A valine on one of the target's strands lies at the heart of this binding site, with hydrophobic neighbours nearby and acidic side chains around the rim. The target is a DUF192 domain-containing protein from an Actinomycetes bacterium, and the binder is a nanobody. All structures and outcomes here are computed, with each effect resting on a model's rating of the predicted interface.

Target sequence: MTPSVVLEPGGVVLATRVRRARTLRERTRGLVGAPELVPGECLWIERPAHSLPGDAVHTFGMRYAVDVLFCDRDGGVRHVIHGLRPGRVSRFVPGARYVLELPAGTLDNDLAPGGRIIID

Starting nanobody: QVQLQESGGGLVQAGGSLRLSCAASGRTFSIFVMGWFRQAPGKEREFVATILWGGGTTYYTDSVKGRFTISRDNAKNTVYLQMNSLKPDDTAVYYCAALTRAGGRVSEPEKYNYWGQGTQVTVSS

Folding the sequences together gives this model.
């Protein structure tokens, strides 16, 4: 059973298929060496309770861009990256407890921090 | 493909209740959002309610909040709409719909991929 990922306000369906990165290896590699995200799929990366600079999102080894959401533990959107290109590293986002990576173009260009993610 | 079949419509007096059912068949593992829409004569199809697959998150149009309850039974691939305190303005054909793709708002009918045939609900005064 795969949860749906919805952005509030407005009930915007961002993903209907969630791939999780739980182990240290999975969190470090992200999508590198894994099948490319298909439309409607996202990668959910959980962060430890204390974040380190090495916990920044990176795209080294990837061949496609992704949209990235940095979320606090209650689903609040702290930071948004539209179309993070291959070979890049995000800034460190204090307070982020999980990260969603989605196919580039999934997020509206006018999305700003302040929305809330529901995963149900 | 996914097939949706509504049931439970009918004639009811104002203040009464009805429970609609929508049974899904086919590739039901691809259904992530189920919703109810309605269309009165001469009007556009309007959003009524939706429910996410997990069943814990629901959305309602303002005019039905507190009166209608959407629920689902994933073991039966069935979604329900409990309609209480019905008013003549609730008279419409009610359609069940499924959204199988990301990128749309749950309240937008054009984003739903599959639709049932509709069931008539008539509320007499």
């Amino acid at each position: 059973m795969t949860p749906s990922v919805v952005l509030e306000p407005g009930g915007v369906v961002l993903a209907t298929r969630v791939r999780r990165a739980r182990t240290l290896r999975e969190r470090t590699r992200g999508l590198v060496g894994a099948p490319e995200l298909v439309p409607g799929e996202c990668l959910w990366i959980e962060r430890p309770a204390h974040s380190l600079p090495g916990d920044a999102v990176h795209t080294f080894g990837m061949r496609y861009a992704v949209d990235v959401l940095f979320c606090d533990r209650d689903g609040g959107v702290r930071h948004v990256i539209h179309g993070l290109r291959p070979g890049r590293v995000s800034r460190f986002v204090p307070g982020a407890r999980y990260v969603l990576e989605l196919p580039a173009g999934t997020l509206d260009n006018d999305l700003a921090p302040g929305g809330r993610i529901i995963i149900d | 493909q996914v097939q949706l079949q509504e049931s439970g419509g009918g004639l009811v007096q104002a203040g009464g209740s009805l429970r609609l059912s929508c049974a899904a068949s086919g590739r039901t593992f691809s259904i992530f959002v189920m919703g109810w829409f309605r269309q009165a004569p001469g009007k556009e199809r309007e959003f009524v309610a939706t429910i996410l697959w997990g069943g814990g998150t629901t959305y309602y149009t303002d005019s039905v909040k507190g009166r209608f309850t959407i629920s689902r039974d994933n073991a039966k691939n069935t979604v329900y709409l409990q309609m209480n305190s019905l008013k003549p303005d609730d008279t419409a054909v009610y359609y069940c719909a499924a959204l199988t793709r990301a990128g749309g708002r749950v309240s937008e009918p054009e984003k739903y991929n599959y639709w049932g045939q509709g069931t008539q609900v008539t509320v007499s005064s």

Numbering runs sequentially along each chain, without an antibody scheme. Initially, the binder's CDR3 forms backbone hydrogen bonds with target Gly11 and Val13, its CDR2 meets target Val6, Glu8 and Asp120, and its CDR1 touches target Thr16. Every edit is to the binder, and each design is compared with the best so far, called the reference.

## Design 1: positions 56, 99 and 104

What do Gly56→Val, Leu99→Phe and Gly104→Asp do together? They bring a large predicted loss. In the reference, the glycine backbones bond to target Asp120 and Val13, and Leu99 rests against Val13. The variant has no reliable placement; crowding is plausible, but no single edit can be blamed.

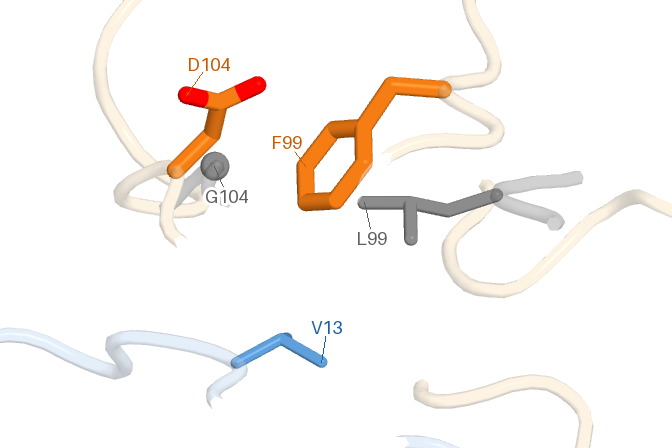
Gly104→Asp and Leu99→Phe near target Val13, with old side chains gray, new ones orange and target residues blue. Each close-up shows one of several predicted models, with close polar atoms joined by dashes; the text goes by what most predictions agree on, which may be fewer bonds.

## Design 2: positions 32, 59 and 103

How does the binder take Phe32→Tyr, Tyr59→Glu and Gly103→Ser? It ranks far worse, and its position becomes uncertain. Phe32 originally touches target Thr16, Gly103 pairs with target Val13, and Tyr59 hydrogen-bonds to target Glu8. A glutamate facing Glu8 could be repelled, though the other edits may contribute.

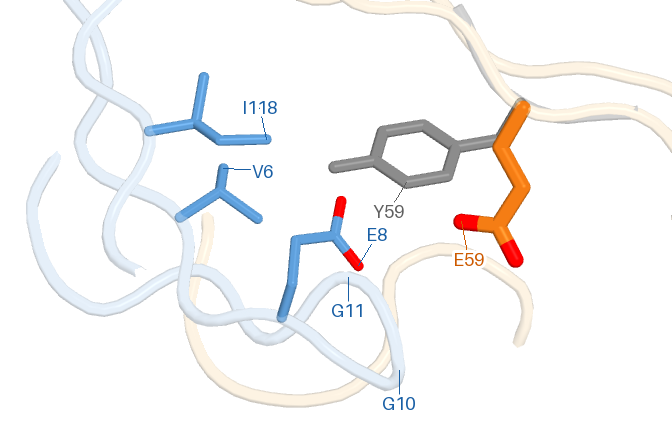
Tyr59→Glu laid onto the earlier pose, near target Val6, Glu8 and Gly11.

## Design 3: position 104

What about Gly104→Val alone? Predicted affinity holds about level, so the reference stays. Valine keeps the backbone bond to target Val13, suggesting that glycine is not required here. The pose shifts: binder Phe32 reaches target Gly40, while binder Thr57 and Leu99 lose some packing.

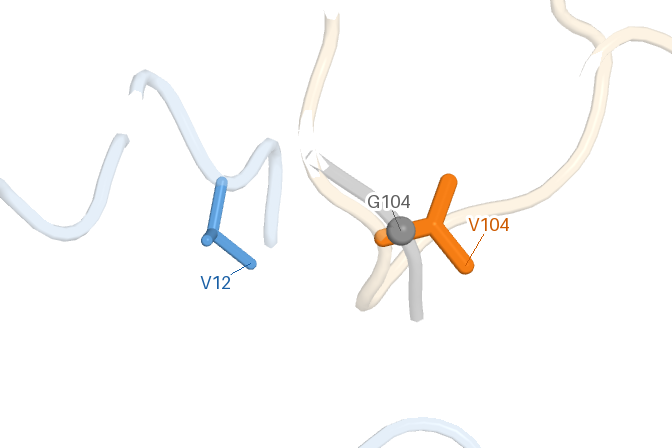
Gly104→Val near target Val12, with the old binder laid onto the new pose.

## Design 4: positions 53 and 104

Where do Trp53→Tyr and Gly104→Trp lead? Far behind in the prediction. Trp53 originally lies against target Met1, and the model cannot settle on a replacement arrangement. Since position 104 accepts valine, either tryptophan's much greater bulk or the smaller ring at 53 may be responsible.

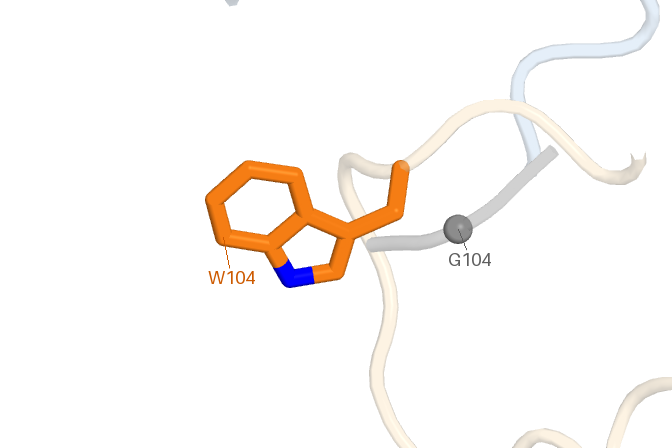
Gly104→Trp, with no target residue close enough to be drawn.

## Design 5: positions 33, 100 and 105

How do Val33→Ala, Thr100→Ser and Arg105→Leu fare? They are predicted to diminish binding, and the docking is uncertain. Val33 and Thr100 only graze the target in the reference, whereas Arg105 lies along target Val12. Losing that long, charged side chain is one possible cause.

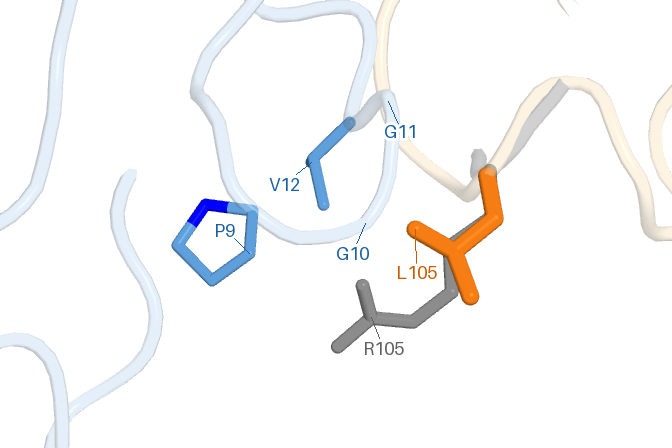
Arg105→Leu laid onto the earlier pose, beside target Pro9 through Val12.

## Design 6: positions 32, 103 and 106

What follows from Phe32→Leu, Gly103→Ile and Val106→Asn? Predicted affinity falls sharply, leaving no dependable pose. Gly103 and Val106 normally pair with the backbone of target Val13 and Gly11, so a branched side chain at one and a polar one at the other may disturb that pairing.

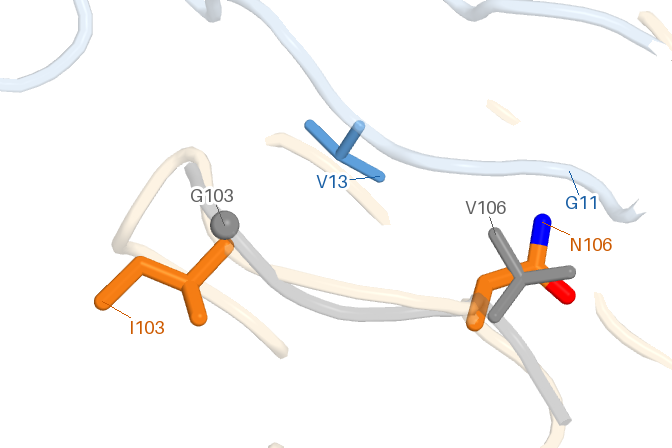
Val106→Asn and Gly103→Ile laid onto the earlier pose, near target Gly11 and Val13.

## Design 7: positions 102 and 103

What happens with Ala102→Val and Gly103→Asp? The design ranks far worse and cannot be placed with confidence. Ala102 originally nestles against target Val13 and Leu14. All three replacements of Gly103 so far accompany large predicted losses, hinting at little room for a side chain, although none is tested alone.

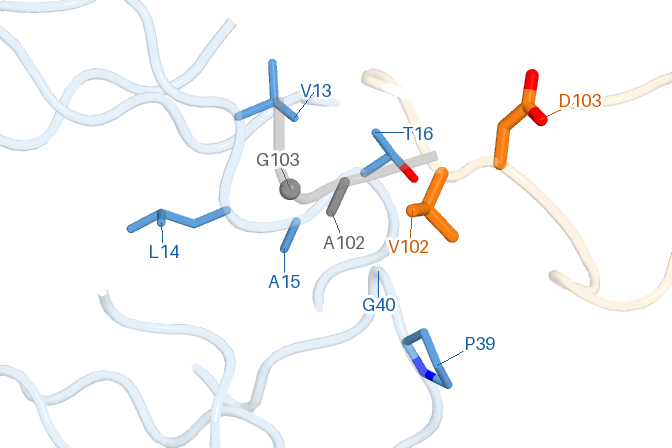
Ala102→Val and Gly103→Asp near target Val13, Leu14, Ala15 and Thr16.

## Design 8: position 106

Does Val106→Leu make a difference? Yes, a predicted loss, with no trustworthy pose. Valine both touches target Gly11 and bonds to its backbone. Leucine is also hydrophobic, so shape probably matters: valine's compact, β-branched side chain suits an extended backbone.

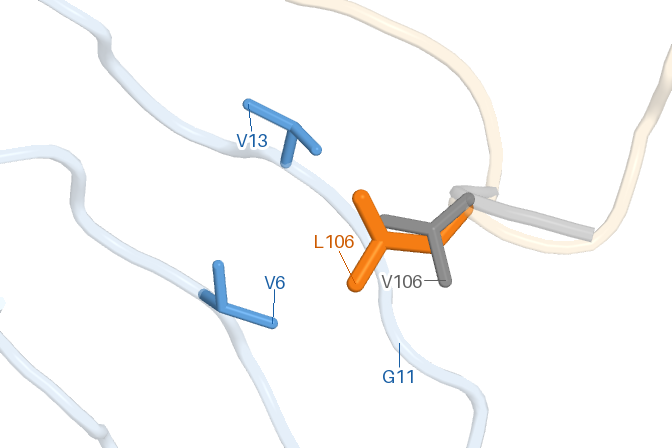
Val106→Leu near target Val6, Gly11 and Val13.

## Design 9: position 32

What does Phe32→Pro do? It comes out ahead in the prediction and becomes the reference. Proline keeps the contact with target Thr16. Binder Gly54 gains a backbone bond to target Asp120, while binder Leu99 loosens from Val13. A smaller residue at 32 may let the loops settle differently.

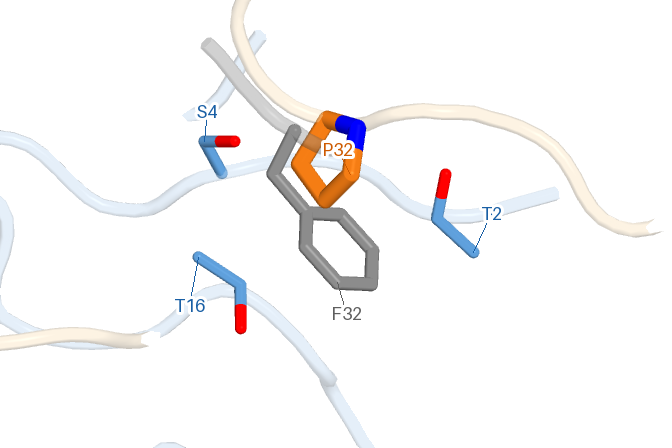
Phe32→Pro near target Thr2, Ser4 and Thr16.

## Design 10: positions 52, 54 and 99

How does this reference respond to Leu52→Ile, Gly54→Asp and Leu99→Asn? With a large predicted loss and no clear docking. Leu52 had covered target Ser4, Val6 and Asp120, while Leu99 only brushed Val13. An aspartate at 54, where glycine bonded to Asp120, may set like charges together.

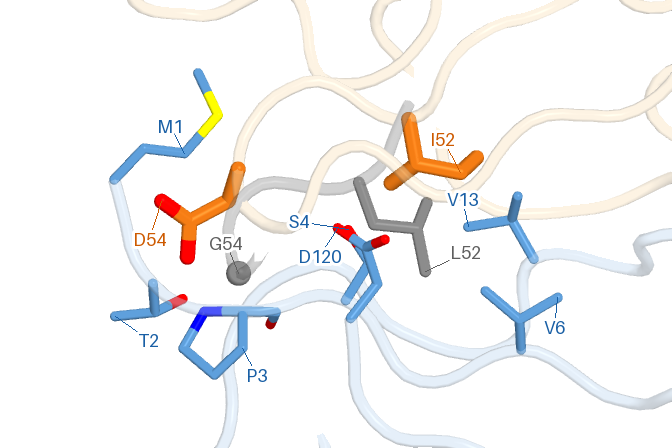
Leu52→Ile and Gly54→Asp near target Ser4, Val6, Val13 and Asp120.

## Design 11: positions 32, 54 and 102

What comes of Pro32→Ile, Gly54→Asn and Ala102→Tyr? Predicted affinity rises, and all three carry forward.

The pose shifts, with Ile32 meeting target Val13 instead of Thr16. Asn54 trades the Asp120 bond for hydrogen bonds to target Ser4 and the Thr2 backbone. Tyr102 keeps alanine's contacts, spreads across target Ala15, Thr16, Pro39 and Gly40, and hydrogen-bonds to Thr16. Binder Arg105 also gains a salt bridge with target Asp110, while binder Trp53 leaves Met1. The ring's wider coverage is an appealing explanation, but the edits share the credit.

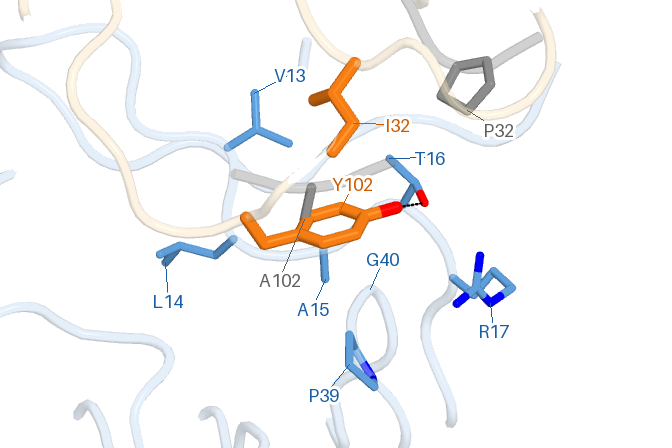
Ala102→Tyr and Pro32→Ile near target Val13 through Arg17, Pro39 and Gly40.

## Design 12: positions 59, 102 and 111

And Tyr59→Asn, Tyr102→His and Lys111→Tyr? This combination ranks far worse. Asn59 hardly reaches target Glu8 and Gly11, losing tyrosine's hydrogen bond. His102 keeps the bond to target Thr16 but no longer lies against it or Pro39. Tyr111 cannot reproduce lysine's salt bridge with target Asp108, and although binder Arg105 picks up that partner, it apparently does not compensate.

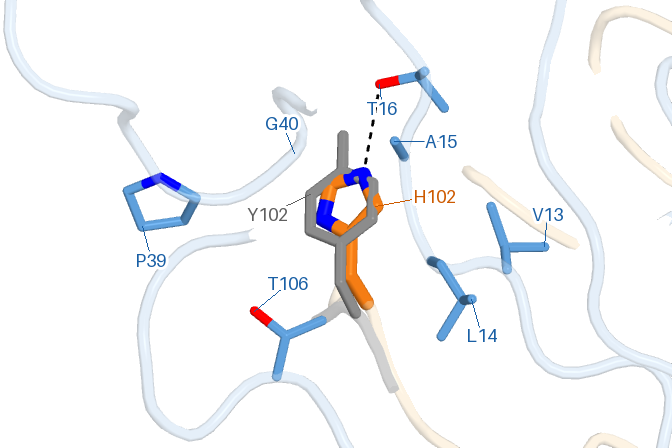
Tyr102→His near target Val13 through Thr16, Pro39 and Gly40.

## Design 13: positions 54, 57 and 100

What is the effect of Asn54→Gly, Thr57→Ala and Thr100→Ser? The ranking is essentially unchanged, and the reference stays. Position 54 loses its bonds to target Thr2 and Ser4, and Ala57 keeps only its backbone bond to target Asp120. New backbone bonds from binder Gly55 and Gly56 to Asp120 may offset this. Position 100 makes no lasting contact either way.

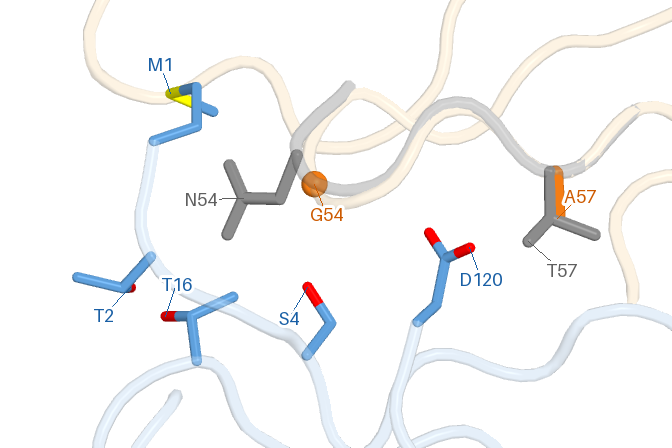
Asn54→Gly and Thr57→Ala near target Thr2, Ser4 and Asp120.

## Design 14: positions 32 and 104

What do Ile32→Val and Gly104→Val yield? A predicted gain, making this the reference. Val32 still touches target Val13, and position 104 remains only lightly engaged, now also skimming target Asp108. Binder Asn54 loses its Thr2 bond and Tyr102 its packing against Thr16, so the contacts do not explain the gain. Val104 alone was neutral earlier, in a different background.

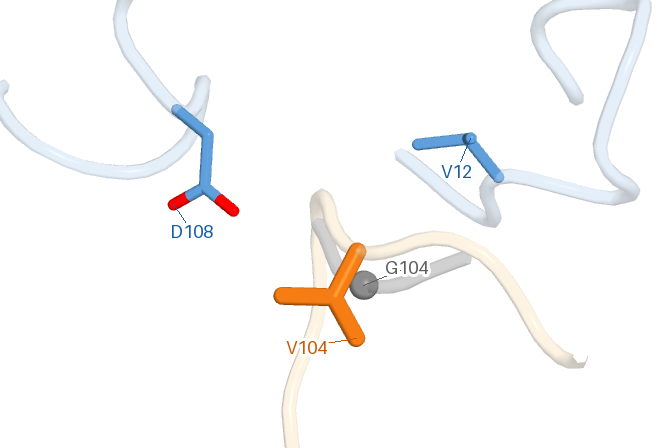
Gly104→Val near target Val12 and Asp108.

## Design 15: positions 54 and 55

How do Asn54→Gln and Gly55→His compare? They come out behind in the prediction. Gln54, longer than the loosely engaged asparagine, reaches target Thr16. His55 replaces glycine's backbone bond to target Asp120 with side-chain contacts. Meanwhile binder Leu52 and Thr57 lose hold of Asp120, suggesting that the new contacts displace more useful ones.

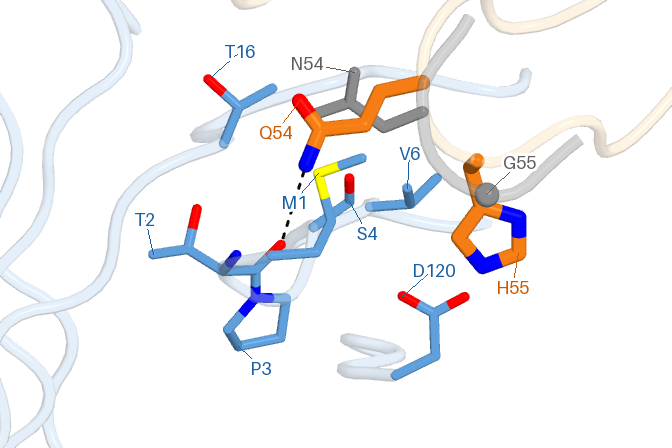
Asn54→Gln and Gly55→His near target Thr2, Ser4, Thr16 and Asp120.

## What the target asks of a binder

Design 14 is the overall best, ranking far better than the start with a confidently predicted interface. It carries Phe32→Val, Gly54→Asn, Ala102→Tyr and Gly104→Val.

Final nanobody: QVQLQESGGGLVQAGGSLRLSCAASGRTFSIVVMGWFRQAPGKEREFVATILWNGGTTYYTDSVKGRFTISRDNAKNTVYLQMNSLKPDDTAVYYCAALTRYGVRVSEPEKYNYWGQGTQVTVSS

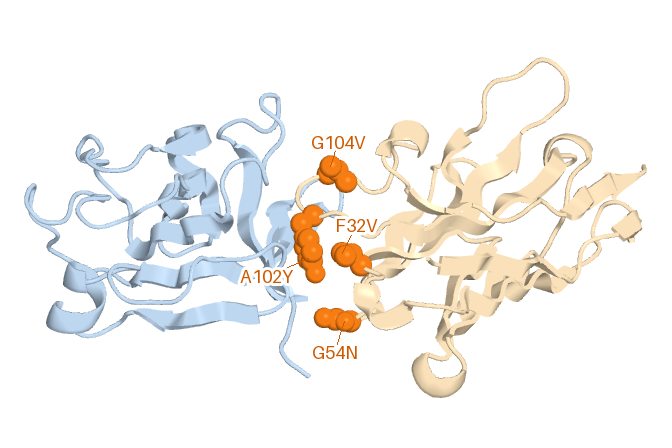
The final complex, with the target pale blue, the binder pale orange and side chains that differ from the start as orange spheres.

The predictions favor a CDR3 that pairs its backbone with target Gly10 through Val13, using glycine at 103 and compact valine at 106. Around target Val13, they favor modest hydrophobic side chains at binder positions 32 and 52, and a tyrosine at 102 extending toward target Pro39 and Gly40.

At the acidic rim, the best design pairs binder Tyr59 with target Glu8, Arg105 with Asp110, and Lys111 with Asp108. Target Asp120 takes hydrogen bonds from small CDR2 residues at 55 and 57, largely through their backbones.

The predictions argue most directly against leucine at 106. More tentatively, since these edits come in groups, they discourage side chains at 103, bulk at 55, shorter replacements for either tyrosine, and new negative charges facing the acidic rim.